# Binding the loop-and-strand face of UPF0301 protein CMQ75_01420

## The target surface

The binder covers an uneven face of UPF0301 protein CMQ75_01420, where loops lie beside strands and the end of a helix. Greasy and aromatic side chains form much of this surface, with asparagines between them and acidic residues towards one side. All structures and outcomes described here are computed by a structure prediction model; no assay has measured binding.

Target sequence: MSEENFFVNKFLFFQEKNQNDYFYNALVYIFEHNKNGALGVVMNKIIPISEEKIFKSLNIKTAKDQKHILNGGPVDINKLFVIHNQAEEKESLCVEKGLNLTSSIDVLKSIGQGKFNDQYKLALGYCGWDAGQLDYEVSKNSWLILDIDPLVVFERDPKDLVKEISGQVGYDIDKIQNSEIITKH

Starting binder sequence: SSYSRAMEAILKREGVSPEQKELAFELFFIREEISNREDFDEDSPEYQELVDEFLDVLKELRKMQ

The predicted pose of the binder on its target:
Amino acid sequence: MSEENFFVNKFLFFQEKNQNDYFYNALVYIFEHNKNGALGVVMNKIIPISEEKIFKSLNIKTAKDQKHILNGGPVDINKLFVIHNQAEEKESLCVEKGLNLTSSIDVLKSIGQGKFNDQYKLALGYCGWDAGQLDYEVSKNSWLILDIDPLVVFERDPKDLVKEISGQVGYDIDKIQNSEIITKH
Amino acid sequence: SSYSRAMEAILKREGVSPEQKELAFELFFIREEISNREDFDEDSPEYQELVDEFLDVLKELRKMQ
Repeated sequence: MSEENFFVNKFLFFQEKNQNDYFYNALVYIFEHNKNGALGVVMNKIIPISEEKIFKSLNIKTAKDQKHILNGGPVDINKLFVIHNQAEEKESLCVEKGLNLTSSIDVLKSIGQGKFNDQYKLALGYCGWDAGQLDYEVSKNSWLILDIDPLVVFERDPKDLVKEISGQVGYDIDKIQNSEIITKH
Repeated sequence: SSYSRAMEAILKREGVSPEQKELAFELFFIREEISNREDFDEDSPEYQELVDEFLDVLKELRKMQ
């Protein structure tokens, strides 16, 4: 009961069909959810600016990677975060059997130098919810909760994640009416 | 407003000056313009100008901590 009220290590897909809503078509991974609030990152939207350009804007040495960064959310939108699966990283918020999140400058420099040997994605900004706010939004059916192996974020381009997850669950998560989604497993 | 949840997140940020909030809004809207234009030609002068503007705002916001 209590664990099922918190959505750490889950994907949440925004259900409201208002194309003008910030979260329209957003797939968010939850790194933290407790009585004090929640923290997540949008995984399926990019900022079409290369990692190289972002690192240069921060004066971080680069390995000339051409990947685009994630449009992670509206909070701290100037702050660069690393999403990764390196189990030994000590400055990360680590989700058991999930993804890790850090803003460590040392990790960022290691990535720029080509010395970070695990899977990663970069994001600008994150999503934050105050105490009870995510719980409220879920109670209003604003989010479809998806229990998917989170390593998929490293295996697919962000723009393909909704389609990939839809394939895994067996229906198109972006094309189902909200009432039907709530009654489906 | 159509981006009300994102704007509320920016407005609720504690320890941030009104000037920092204005830059955060500017950064947010540029980011949304270039991110939501999936047919945007990345080689076009229009795209490059938006990217340059984004990076300039990003740099300015970071100077303010």

The binder is a minibinder with three helices. Helix 1 and the loop before it face the target's Phe14, Tyr22, Phe23 and Pro74, with binder Arg5 forming salt bridges to target Asp21 and Glu137. Helix 2 crosses the middle, over Ile47, Asn71 and Ile77. Helix 3 lies along Pro48, Ile49, Leu58 and Asn78. Each step below is compared with the incumbent, the best design so far, and a substitution is carried forward only when the result is predicted to be better.

## Helix 2 over Tyr22, Ile46 and Asn71

The first step is S35D, in helix 2 of the binder. The S35D variant's predicted affinity for the target decreases, and the incumbent keeps Ser35. The serine side chain hydrogen-bonds to the backbone of target Ile46. Asp35 loses that bond and only grazes Lys45, Ile46 and Asn71, while binder Glu32 also loses its hydrogen bond to Asn71. A likely reason is that a charged side chain suits this spot less well than a small neutral hydroxyl, even with Lys45 nearby.

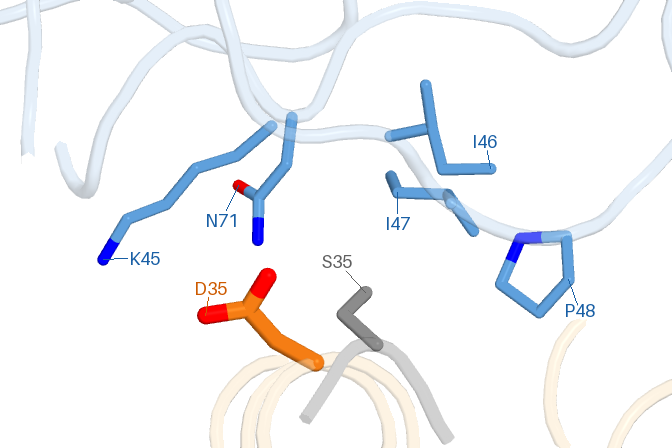
S35D in the binder, with the old side chain gray, the new one orange and target residues Lys45, Ile46, Ile47, Pro48 and Asn71 blue. In every panel, a dashed line is a polar contact in that particular model; a bond that most other predictions lack is treated as absent in the text.

The next step pairs S2N, in the loop before helix 1, with L55Y in helix 3. With S2N/L55Y in place, the binder is predicted to underperform the incumbent, so both substitutions are dropped. Ser2 packs against target Asn20, and Leu55 lies lightly against Ile49, Lys53, Ile54 and Ser57. The model does not place either new side chain reliably, so the contacts offer no explanation, and the pair cannot be separated.

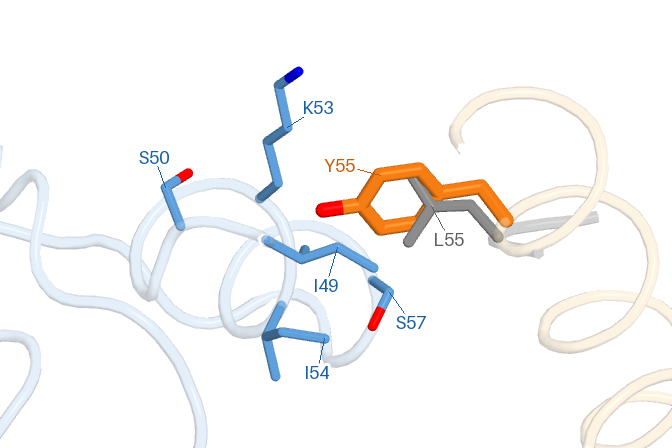
L55Y in the binder, beside target residues Ile49, Ser50, Lys53, Ile54 and Ser57.

F28L returns to helix 2. If F28L is made, binding to the target is likely to be comparable, and the incumbent stays with Phe28. The phenylalanine stacks its bulk against target Tyr22, whereas Leu28 turns to Ile77. Around it, binder Ala6 and Glu32 lose their packing on Tyr22 and Glu32 loses its bond to Asn71, but Arg5 now packs against Tyr22 and Ala9 against Val75. The even result may reflect one nonpolar contact standing in for another.

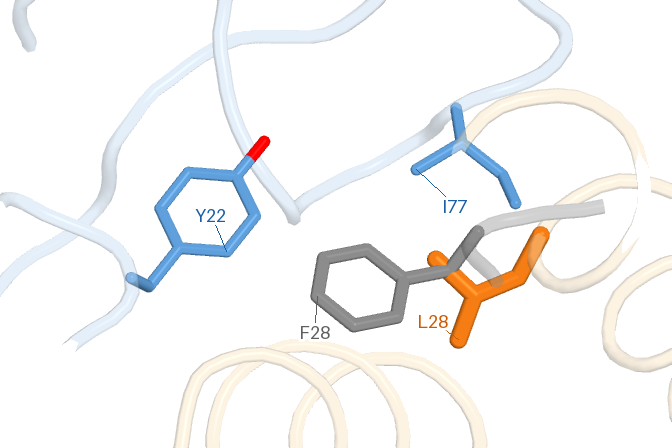
F28L in the binder, beside target residues Tyr22 and Ile77.

S35T revisits the helix 2 position facing Ile46. Here S35T keeps predicted binding steady, and Ser35 remains in the incumbent. Thr35 preserves the side-chain hydrogen bond to the backbone of Ile46 and adds one to target Asn71. Threonine retains the hydroxyl that aspartate lacks, which probably explains why this change is tolerated. The extra bond brings no predicted gain.

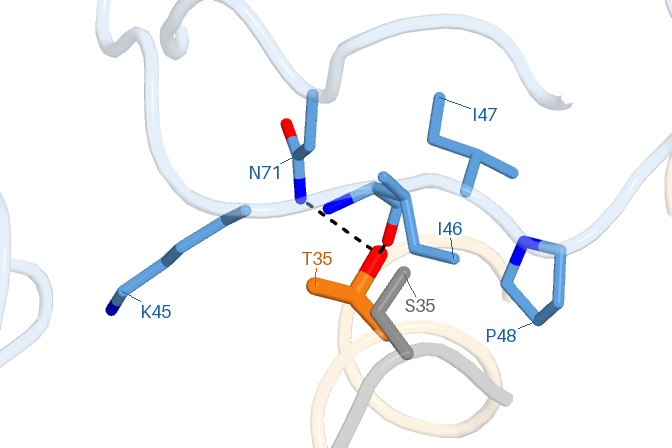
S35T in the binder, beside target residues Lys45, Ile46, Ile47, Pro48 and Asn71.

## Helix 3 and its loop along Pro48 and Ile49

The following step, Y47F/F54H, changes two positions in helix 3. A quick pass on Y47F/F54H suggests that the pair helps predicted binding, and it becomes the incumbent. Tyr47 both packs against target Pro48 and hydrogen-bonds to its backbone; Phe47 keeps only the packing. His54 still rests on Ile49 but gives up the contact with Leu124 that Phe54 had. Meanwhile binder Arg31 exchanges its hydrogen bonds to Tyr22, Asn71 and the Gly73 backbone for one to the Ile77 backbone, and adds packing on Leu124. The shift of Arg31 may contribute, but neither substitution can be credited on its own.

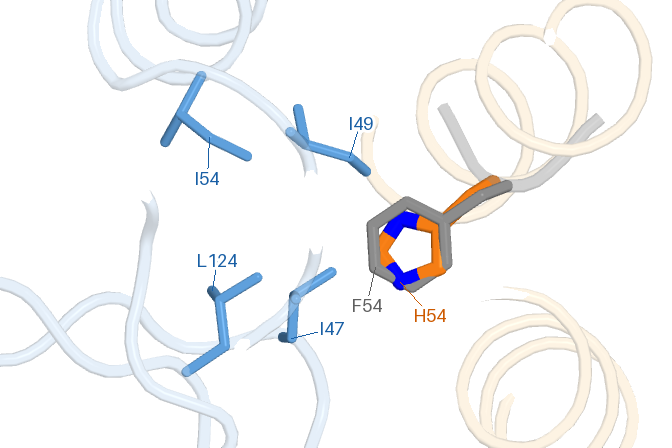
F54H in the binder, beside target residues Ile47, Ile49, Ile54 and Leu124.

E42Q/F47Y combines a change in the loop before helix 3 with a return to tyrosine at position 47. If E42Q/F47Y goes ahead, the incumbent is expected to remain the better binder, so Glu42 and Phe47 stay. Glu42 and Gln42 alike have only a light contact with target Pro48. Tyr47 recovers the hydrogen bond to the Pro48 backbone and keeps its packing there. That bond evidently does not secure a better prediction, though the contacts do not show which substitution does the harm.

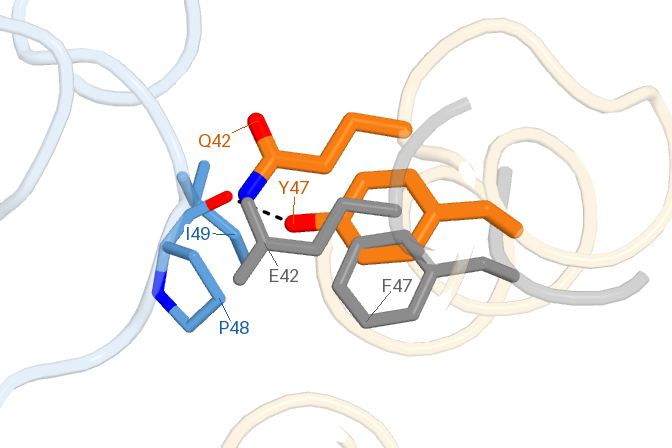
F47Y and E42Q in the binder, beside target residues Pro48 and Ile49.

A6P/F40P introduces two prolines, one in helix 1 and one in the loop before helix 3. The A6P/F40P variant's predicted affinity for the target increases, and both prolines enter the incumbent. Pro6 packs against target Tyr22 and Pro74 just as Ala6 does, and position 40 has no lasting contact with the target before or after. Elsewhere, binder Glu42 gains a hydrogen bond to His68, while Tyr3 loses its packing on Tyr22. These small changes do not clearly account for the improvement, and the two prolines remain untested apart.

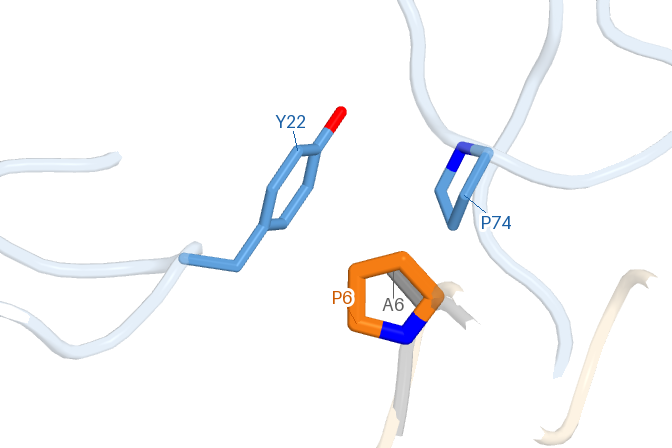
A6P in the binder, beside target residues Tyr22 and Pro74.

## The central arginine and the end of helix 3

R31K/D52E replaces one basic residue in helix 2 and one acidic residue in helix 3 with residues of the same charge. With R31K/D52E in place, the binder is predicted to fall far below the incumbent, which retains Arg31 and Asp52. Arg31 packs against target Ile47, Asn71, Ile77 and Leu124 and hydrogen-bonds to the Ile77 backbone. Lys31 misses Leu124 and bonds instead to Asn71 and the Gly73 backbone. Position 52 stays lightly against Lys53 throughout. Lysine's smaller polar group may be a poor substitute for arginine's, although the pairing leaves some doubt.

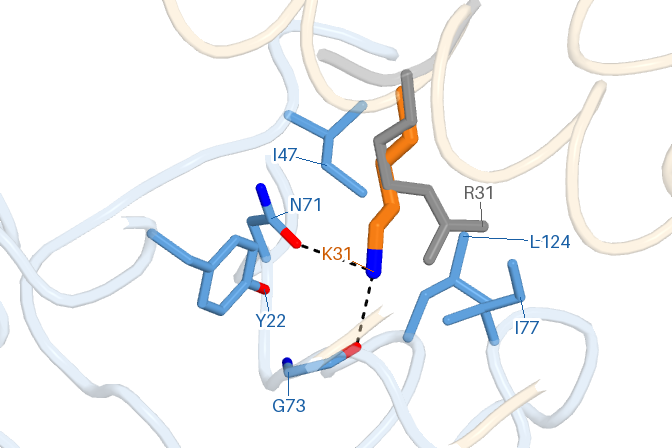
R31K in the binder, beside target residues Tyr22, Ile47, Asn71, Gly73, Ile77 and Leu124.

F47E/R62G changes both ends of helix 3. If F47E/R62G is made, binding to the target is likely to be poorer, and the incumbent holds. Glu47 still packs against target Pro48, as Phe47 does. Arg62 hydrogen-bonds to Ser57 and to the backbone of Asn78 and packs against Leu58; Gly62 has no lasting contact. Glycine has no side chain with which to replace them, a plausible part of the loss, but the new charge at position 47 may matter too.

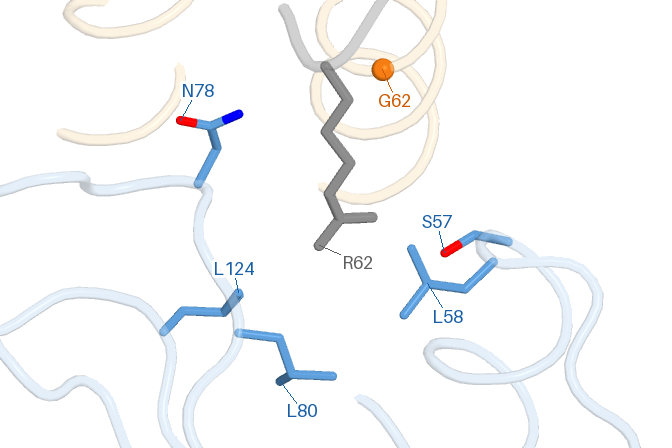
R62G in the binder, beside target residues Ser57, Leu58, Asn78, Leu80 and Leu124.

## The acidic edge at Asp76 and Asp130

R13E reverses the charge in the loop after helix 1. Here R13E raises predicted binding, and Glu13 joins the incumbent. Arg13 packs against target Asp76 and forms a salt bridge with it. Glu13 instead packs against Val75 and hydrogen-bonds to the Asp76 backbone, with its negative charge uncomfortably near that of Asp76. Binder Tyr3 regains packing on Tyr22, and Phe28 adds Pro74. Charge alone would argue against this substitution, so the new contacts may outweigh the repulsion, but they do not settle the matter.

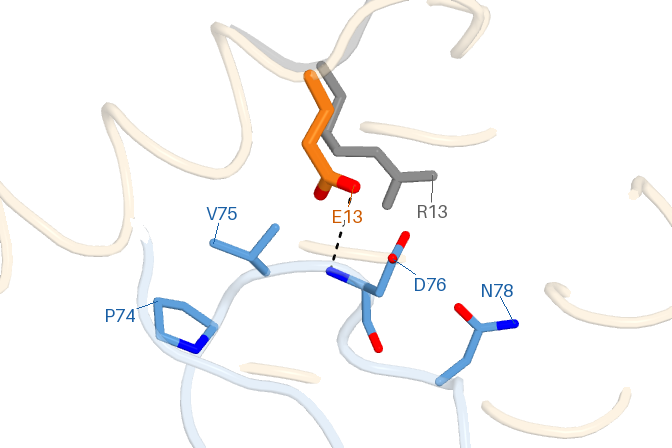
R13E in the binder, beside target residues Pro74, Val75, Asp76 and Asn78.

K12I/E42Q removes a charge from helix 1 and another from the loop before helix 3. A quick pass on K12I/E42Q suggests that the pair hurts predicted binding, so Lys12 and Glu42 are retained. Lys12 forms a salt bridge with target Asp130, which Ile12 only brushes. Gln42 loses the hydrogen bond that Glu42 makes to His68, and Glu13 loses its contacts with Val75 and the Asp76 backbone. An uncharged isoleucine cannot pair with Asp130, which probably contributes; the share due to E42Q is unknown.

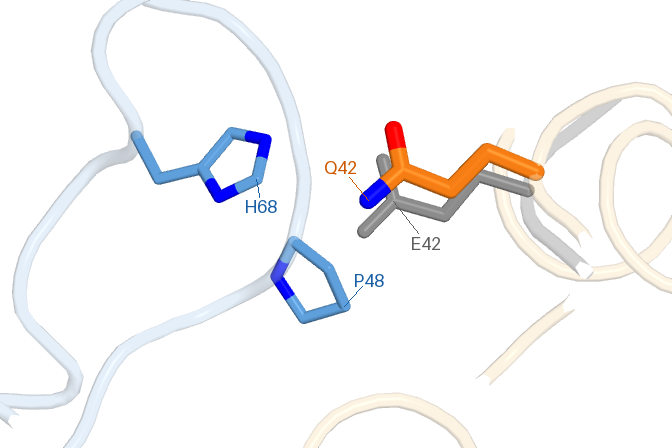
E42Q in the binder, beside target residues Pro48 and His68.

A24I/L55T enlarges a side chain in helix 2 and trims one in helix 3. If A24I/L55T goes ahead, the incumbent is expected to be by far the better binder, and it stands. Ala24 only skims target Ile77, whereas Ile24 packs against it. Leu55 packs against Lys53, while Thr55 makes just light contact with Lys53 and Ser57. Binder Leu58 also loses Leu124, and Glu13 loses Val75. Threonine's smaller, more polar side chain may weaken the packing, yet the contacts do not isolate the cause of so large a drop.

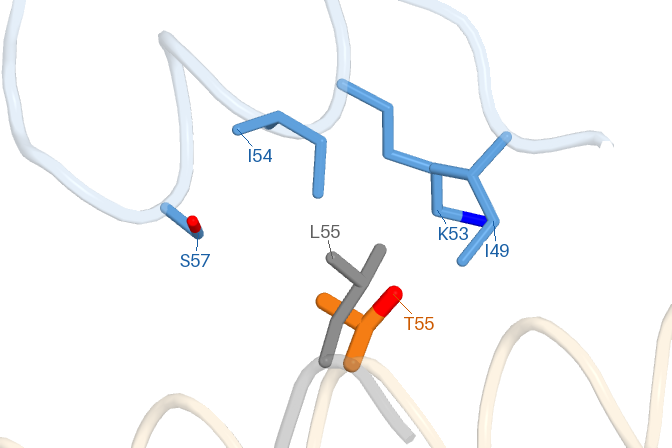
L55T in the binder, beside target residues Ile49, Lys53, Ile54 and Ser57.

## Polar contacts from Asn71 to Asn20

E32S stands alone, in helix 2. The E32S variant's predicted affinity for the target decreases, leaving Glu32 in the incumbent. Glu32 packs against target Tyr22 and hydrogen-bonds to Asn71; Ser32 keeps only a faint contact with Tyr22. Serine is probably too short to replace both interactions.

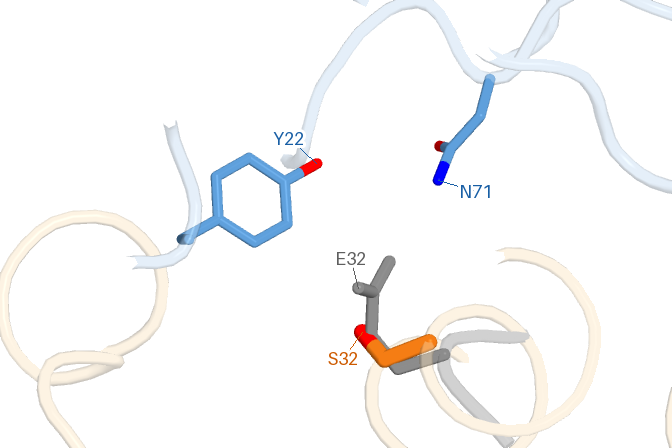
E32S in the binder, beside target residues Tyr22 and Asn71.

E13N/R31H changes the loop after helix 1 and the central arginine together. With E13N/R31H in place, the binder is predicted to fall far short of the incumbent, which keeps Glu13 and Arg31. Asn13 has no lasting contact with the target. His31 still packs against Ile47, Asn71, Ile77 and Leu124, but its hydrogen bond goes to Asn71 rather than the Ile77 backbone. Tyr3 and Phe28 also lose their packing on Tyr22. Histidine, like lysine, offers a smaller polar group than arginine, which may contribute, though E13N clouds the comparison.

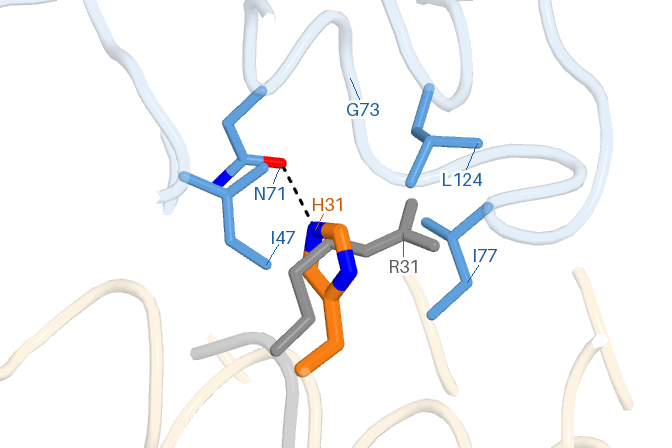
R31H in the binder, beside target residues Ile47, Asn71, Gly73, Ile77 and Leu124.

S2D changes the loop before helix 1. If S2D is made, binding to the target is likely to be better, and Asp2 is carried forward. In the incumbent, Ser2 has a backbone-to-backbone hydrogen bond with target Tyr22. Asp2 keeps it, adds another with Asn20, and packs against Asn20. The larger, polar side chain plausibly suits this asparagine.

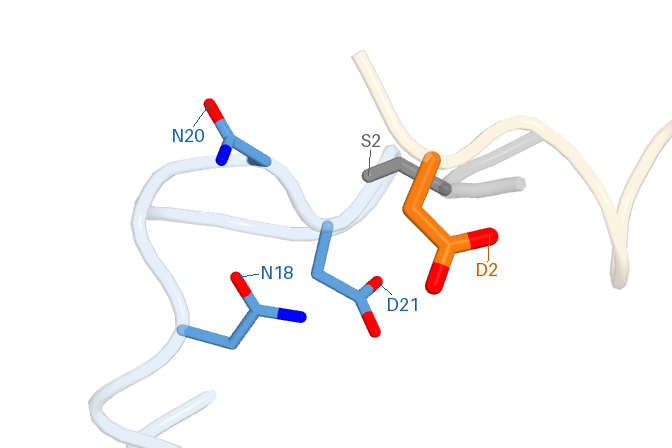
S2D in the binder, beside target residues Asn18, Asn20 and Asp21.

## The final design

The overall best is the design that carries S2D, A6P, R13E, F40P, Y47F and F54H. It is predicted to bind far better than the starting design, and the model is confident of its interface.

Final binder sequence: SDYSRPMEAILKEEGVSPEQKELAFELFFIREEISNREDPDEDSPEFQELVDEHLDVLKELRKMQ

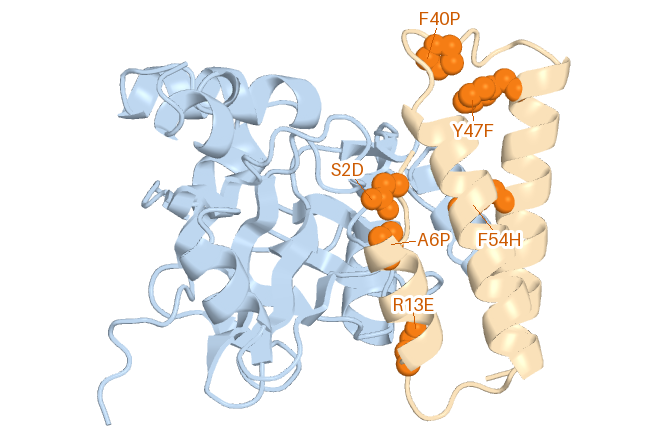
The whole final complex, with the target pale blue, the binder pale orange and the side chains that differ from the start shown as orange spheres.

## What this target wants from a binder

At the center, the predictions favor arginine at binder position 31, spanning target Ile47, Asn71, Ile77 and Leu124. Lysine and histidine both come with large predicted losses, albeit in pairs. Nearby, position 35 favors a small neutral hydroxyl, serine or threonine, over aspartate, and position 32 favors glutamate over serine. Position 28 accepts either phenylalanine or leucine, so a nonpolar side chain appears sufficient there.

Along Pro48 and Ile49, phenylalanine at 47 and histidine at 54 are favored as a pair. Restoring Tyr47 or placing glutamate there accompanies poorer predictions, but always beside another change. Leucine at 55 is the safer choice, since tyrosine and threonine both appear in weaker pairs. Arg62, with its contacts to Ser57, Leu58 and Asn78, also seems worth keeping.

At the edges, the predictions favor aspartate at 2, beside Asn20, and glutamate rather than arginine at 13, despite the nearby Asp76. Lys12 matches the charge of Asp130, and Glu42 can reach His68; replacing them together is predicted to cost binding. The main things to avoid are trimming side chains that hold several contacts and assuming that one more hydrogen bond, or a matched charge, will improve the prediction.